Biochemist: The target is a bacterial EthD domain-containing protein, with this sequence: MIKLVYCLTKRYDIDHDSFYRYWLEEHGPLVNSVAEAIGASRYVQSHTILPELNELMIESRGLQAPYDGVTEVWWETISALEQGMSSAAGVEAQEKLIEDEARFIDFSRSRVFMTEEHEIFS

The starting design is an 81-residue minibinder: GKTVEELKQEFAEAAFEQMEKNVEILENSKDPRDFIFAGMSGTGLYVAFKRIIDSPEELEEFTALRNKLIEAIKKLEAAQQ

In silico complex, binder last:
Amino acid sequence: MIKLVYCLTKRYDIDHDSFYRYWLEEHGPLVNSVAEAIGASRYVQSHTILPELNELMIESRGLQAPYDGVTEVWWETISALEQGMSSAAGVEAQEKLIEDEARFIDFSRSRVFMTEEHEIFS
Amino acid sequence: GKTVEELKQEFAEAAFEQMEKNVEILENSKDPRDFIFAGMSGTGLYVAFKRIIDSPEELEEFTALRNKLIEAIKKLEAAQQ
């Protein structure tokens, strides 16, 4: 399995509660509606919590500020990703997703990358 | 430095060039990795173009290129059946 990791920073003009509500209640269902078109098998939102604990971990390591959350999307295989992303339905789905992301995500302060999981324990 | 309009025009010129490349890749390449890059690049460019460029004439021209990208993809899908 391969996994997309999308580290999100909210737009400065959107308040905290509106960001998480839109992401969960508007964007999430949109992703679900196009999951087959992009070939995705799993989608998870991780909303950033525990700001005081985060600050301690940041200070002890000299890290940058945390993201507002992380999206994770899985594909069963590289072939499923390639077929989904290169299909006409997949391209149209991606257009909708990116347009919706622009409504609540600050692209200039967000990052996306593909990963492969290596489970150490569970 | 550069004005906002000059930056928008530089973006538009680069976007047209890259979208034309994306269409050419999909029409001529046999490498699946080229298909992914051309499709994803085209998707990103089209959405960015609509957000940045407000000229109706440029939007119409770019949408026509995006539609050529979609048609190229559909031809590849049909050929794989």

Where does it sit?

Structural biologist: On a mostly helical stretch of the target, from L81 to A102, which mixes hydrophobic side chains with glutamates and includes a loop residue, S87. All structures and changes in binding here are predictions, not measurements.

Biochemist: The first trial is T to L at position 43, in the binder's second helix. What happens?

Structural biologist: The threonine rests against the target's Q94 and E95. With leucine, predicted affinity decreases sharply. No reliable bound arrangement emerges, perhaps because leucine needs more room than this spot offers.

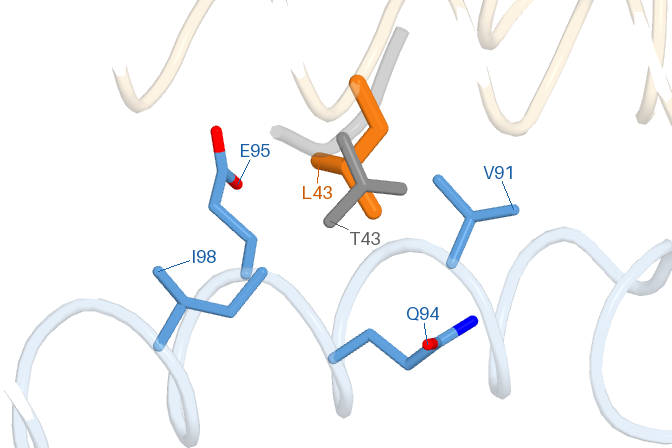
T to L at position 43, with the old side chain gray, the new one orange, and target V91, Q94, E95 and I98 blue. Each close-up shows one of several predicted models, with close polar atoms joined by dashes; the text follows the consensus of the predictions, so the two can differ.

Biochemist: What about I to N at position 73, in the third helix?

Structural biologist: The isoleucine lies against target S87 and A88. This variant is a far poorer predicted binder. Its placement is uncertain, but a polar amide probably cannot replace the isoleucine's nonpolar packing.

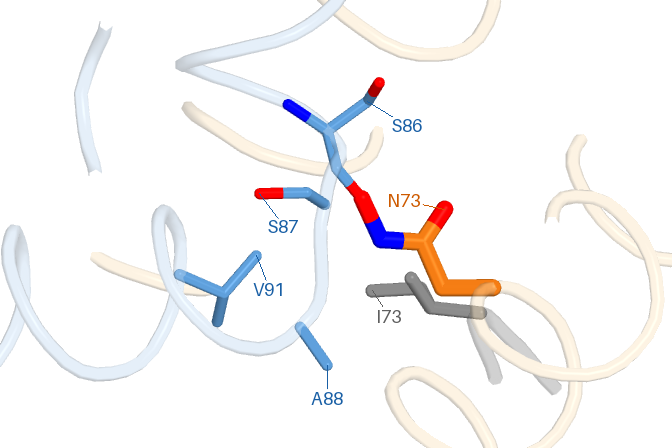
I to N at position 73, with target S86, S87, A88 and V91.

Biochemist: And R to L at position 66, in the same helix?

Structural biologist: The arginine forms a salt bridge with target E95. The variant is less likely to bind, by the model, and has no dependable pose. Losing the charge pair is a plausible cause.

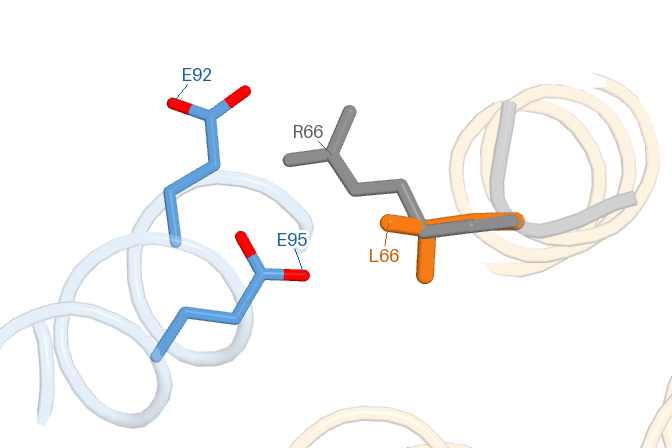
R to L at position 66, overlaid on the earlier design's pose, with target E92 and E95.

Biochemist: How does V to K at position 47 fare?

Structural biologist: This second-helix valine nestles among target E95, I98 and E99. Predicted affinity decreases greatly. The binder cannot be placed with confidence; despite the nearby glutamates, compact hydrophobic packing seems to suit this spot better than a long, charged chain.

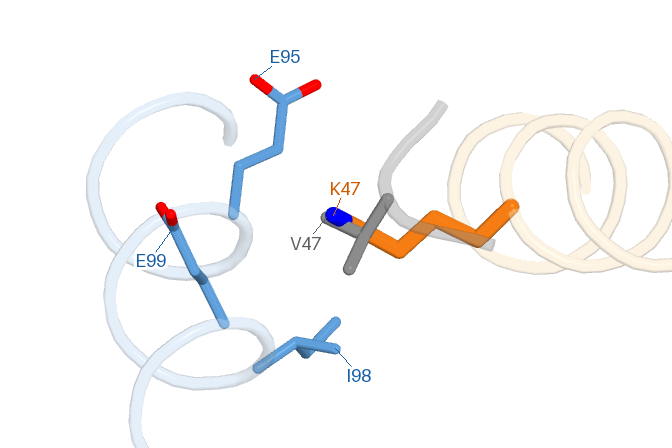
V to K at position 47, with target E95, I98 and E99.

Biochemist: What does R to N at position 33 do?

Structural biologist: That arginine, in the second helix, makes a salt bridge with target E82. Predicted affinity is about the same. Asparagine keeps no consistent contact with the target, suggesting that the bridge contributes little.

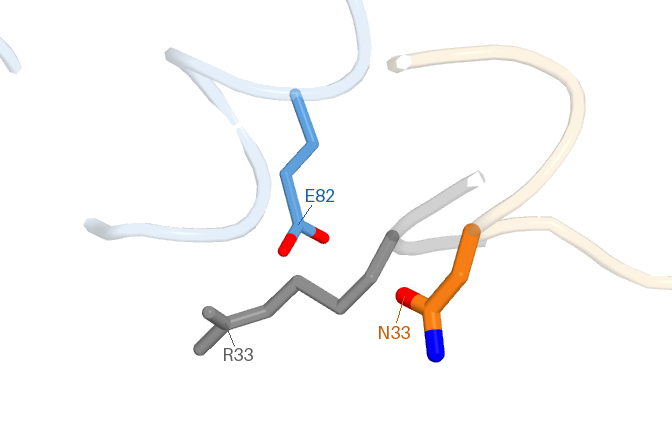
R to N at position 33, with target E82.

Biochemist: And R to Q at position 33?

Structural biologist: The working design still has the arginine paired with target E82. The variant is a comparable predicted binder. Glutamine only grazes E82, so the charge again looks dispensable.

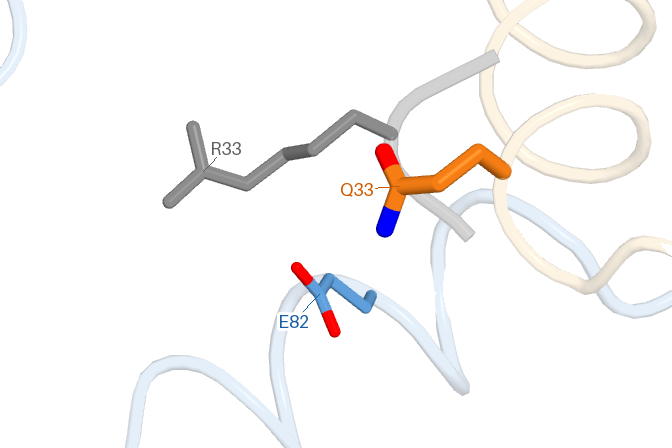
R to Q at position 33, with target E82.

Biochemist: Back in the third helix, what about R to M at position 66?

Structural biologist: This replaces the arginine that pairs with target E95. Predicted affinity decreases, and the pose is uncertain. Methionine is long and flexible but, like leucine, uncharged, which points to the positive charge as the useful feature.

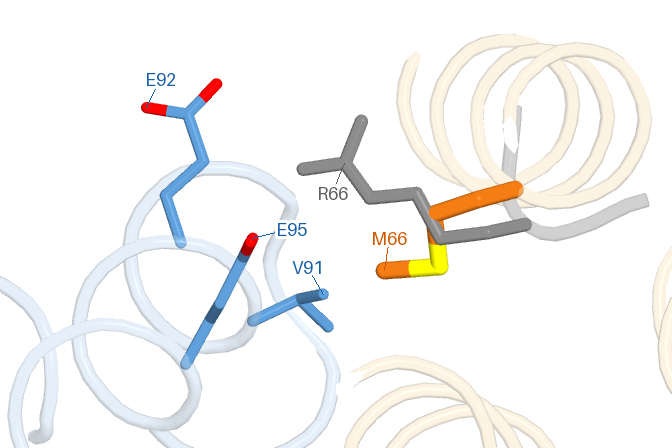
R to M at position 66, with target V91, E92 and E95.

Biochemist: What comes of T to A at position 43?

Structural biologist: This is again the threonine against target Q94 and E95. Predicted affinity increases greatly, and the edit enters the working design. Alanine touches Q94, while binder I73 gains contact with target V91. The smaller side chain may let the helices settle more snugly.

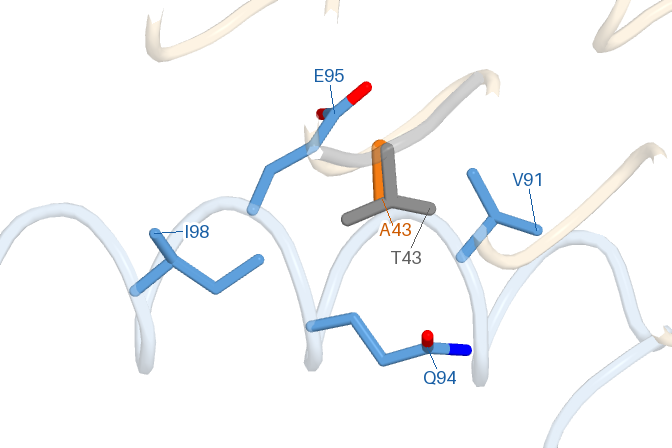
T to A at position 43, with target V91, Q94, E95 and I98.

Biochemist: On that background, what about G to A at position 39?

Structural biologist: The glycine, in the second helix, only brushes target M85 and V91. Alanine gives a better predicted binder and is carried forward. It meets target S86, although binder I73 loses its contact with V91. The methyl group may fill a small gap and also steady the helix.

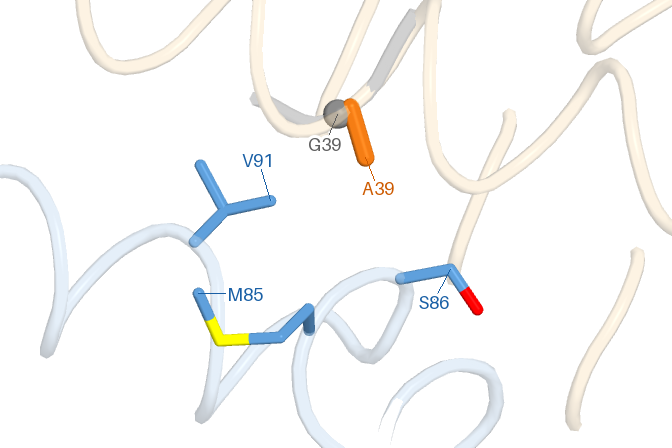
G to A at position 39, with target M85, S86 and V91.

Biochemist: What happens with R to D at position 33?

Structural biologist: In the current working design, the arginine hardly reaches target E82. Predicted affinity is essentially unchanged. Aspartate puts a negative charge near that glutamate, but surrounding water may soften the repulsion.

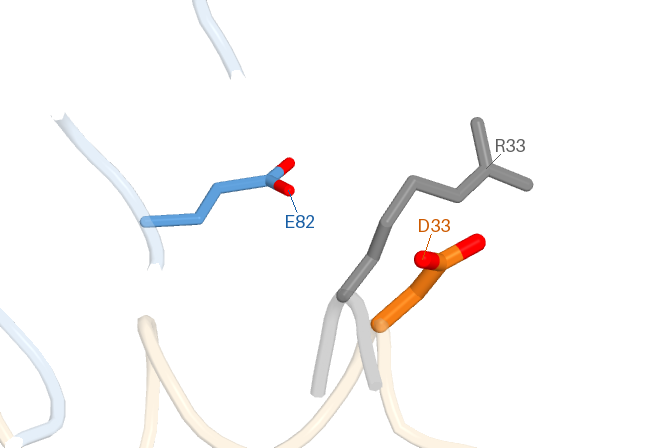
R to D at position 33, with target E82.

Biochemist: And A to L at position 43?

Structural biologist: The alanine sits against target Q94. By the model, the variant is far less likely to bind. Leucine reaches target Q94, E95 and I98, and binder R66 gains a salt bridge with target E92. However, binder I36 loses target L81 and M85, and binder V47 loses target E99. The bulk seems to pry other parts of the interface apart.

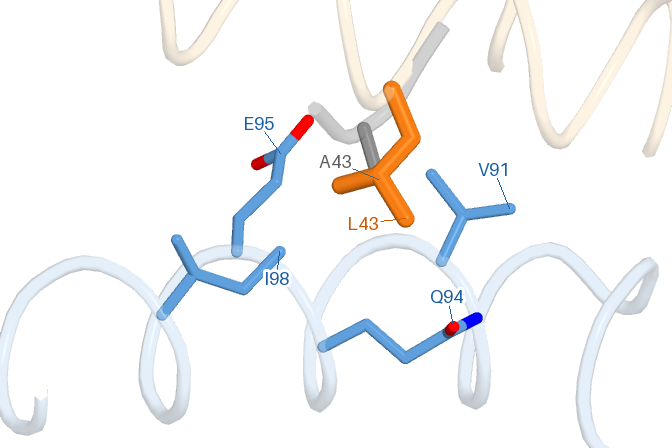
A to L at position 43, with target V91, Q94, E95 and I98.

Biochemist: How about A to N at position 43?

Structural biologist: Replacing the alanine beside target Q94 this way gives a much poorer predicted binder. There is no trustworthy pose to inspect, but even a modest polar side chain may be too large.

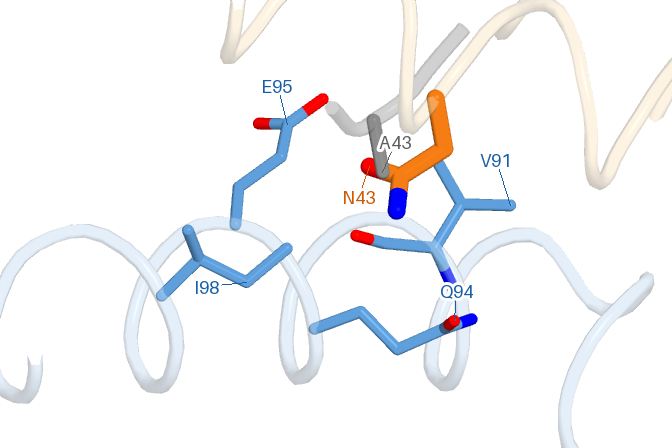
A to N at position 43, with target V91, Q94, E95 and I98.

Biochemist: And A to Y at position 43?

Structural biologist: An aromatic side chain replaces the methyl against target Q94. Predicted affinity decreases steeply. Tyrosine touches target V91, Q94, E95 and I98, but binder I36 parts from target L81 and M85, and binder R51 from target A102. Like leucine, it probably acts as a wedge, and the working design keeps alanine.

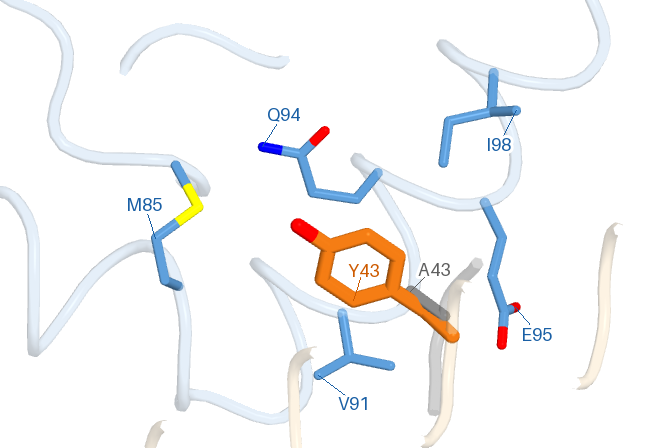
A to Y at position 43, with target M85, V91, Q94, E95 and I98.

Biochemist: What does E to M at position 77 do?

Structural biologist: This third-helix glutamate lies against target S87 and hydrogen-bonds to the backbone of A88. The variant is a poorer predicted binder. Methionine makes no lasting target contact, probably because it cannot reproduce that hydrogen bond.

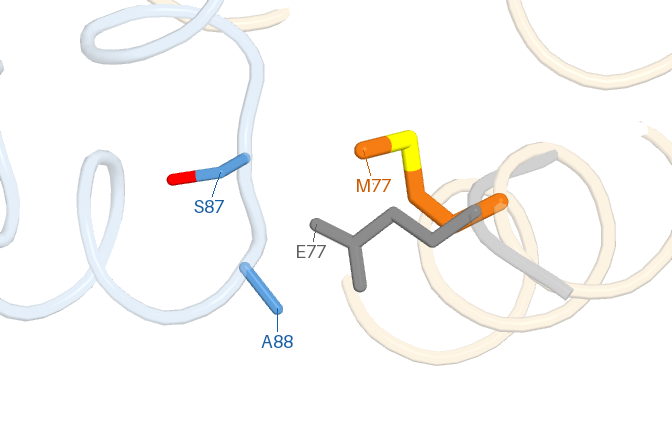
E to M at position 77, with target S87 and A88.

Biochemist: What about L to F at position 26, in the first helix?

Structural biologist: The leucine has no consistent contact with the target. Predicted affinity increases, and phenylalanine joins the working design. It rests on target S86, so its larger ring probably extends the packed surface.

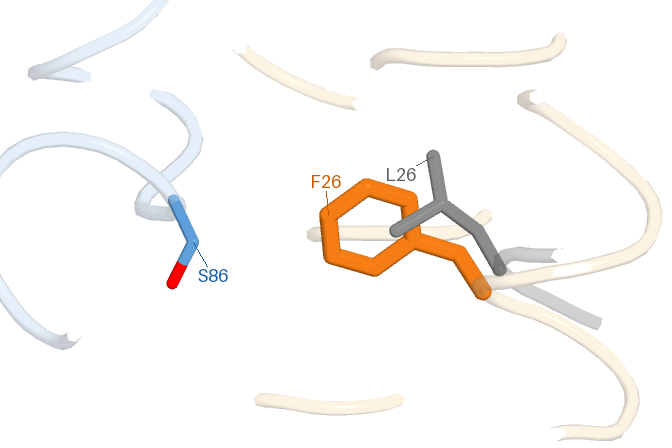
L to F at position 26, with target S86.

Biochemist: How does R to E at position 33 fare?

Structural biologist: The arginine still only skims target E82. The variant is about as likely to bind, by the model, so arginine stays. Glutamate finds no stable partner on the target, consistent with a peripheral position.

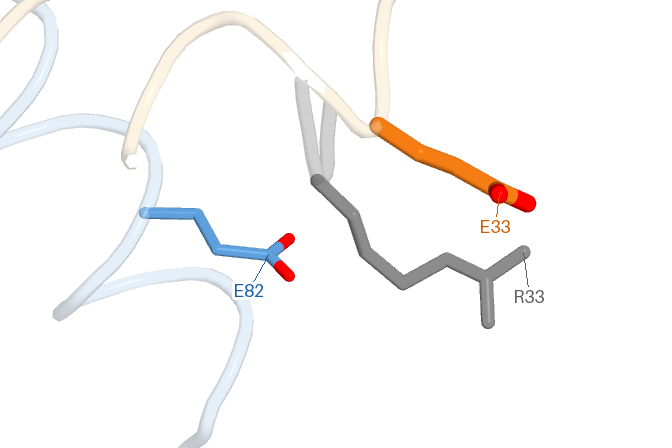
R to E at position 33, with target E82.

Biochemist: And A to Y at position 39?

Structural biologist: The alanine contacts target S86. Predicted affinity decreases by a wide margin. Tyrosine touches target M85, S86 and V91 and hydrogen-bonds to the S86 backbone, yet binder F26 loses S86 and binder I36 loses target L81. The ring apparently makes its contacts at its neighbours' expense.

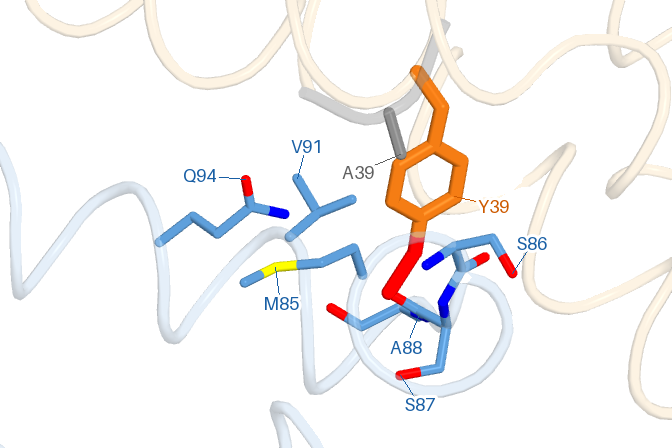
A to Y at position 39, with target M85, S86, S87, A88, V91 and Q94.

Biochemist: What about P to K at position 32?

Structural biologist: This second-helix proline makes only glancing contact with target E82. Predicted affinity holds roughly level, and the edit is not kept. Lysine does not engage the target steadily, so its charge seems to add little.

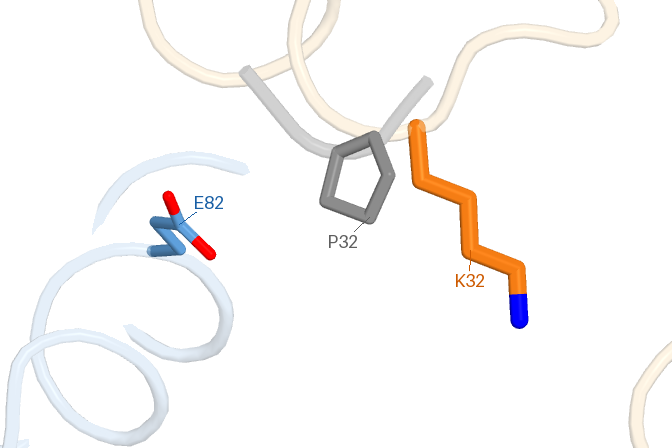
P to K at position 32, with target E82.

Biochemist: Which design comes out best overall?

Structural biologist: The one combining T to A at position 43, G to A at position 39 and L to F at position 26. It is a far better predicted binder than the start, with a confidently modelled interface.

Its sequence is: GKTVEELKQEFAEAAFEQMEKNVEIFENSKDPRDFIFAAMSGAGLYVAFKRIIDSPEELEEFTALRNKLIEAIKKLEAAQQ

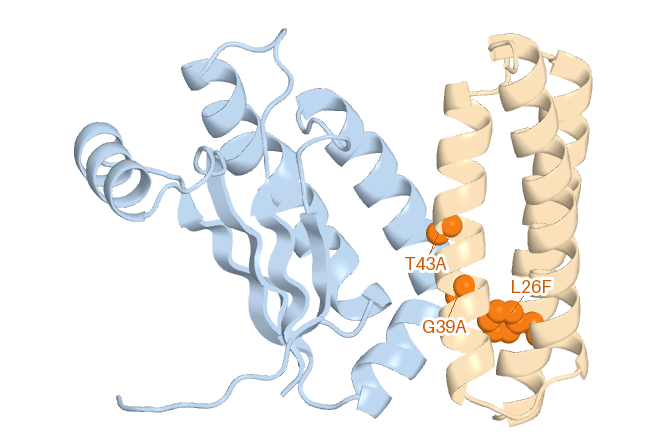
The whole final complex, with the target pale blue, the binder pale orange, and side chains that differ from the start as orange spheres.

Biochemist: So what does this target want from a binder?

Structural biologist: The predictions favor alanine at binder positions 39 and 43, facing target S86 and Q94, with larger, mostly hydrophobic residues around them. Binder F26 meets target S86, binder I36 and M40 cover the patch around target M85, and binder Y46 and V47 lie against target E95, with V47 also reaching I98 and E99. From the third helix, I70, I73 and K74 together cover target S87, A88 and V91.

They also favor a positive charge at position 66 for target E95, and glutamate at 77 for the target's A88 backbone. Binder K50 pairs with target E99, though no trial tests it, while positions 32 and 33 tolerate every edit tried. The things to avoid are polar replacements for the binder's V47 and I73, a bulky ring at 39, and anything larger than alanine at 43, where added local contacts can come with lost packing elsewhere.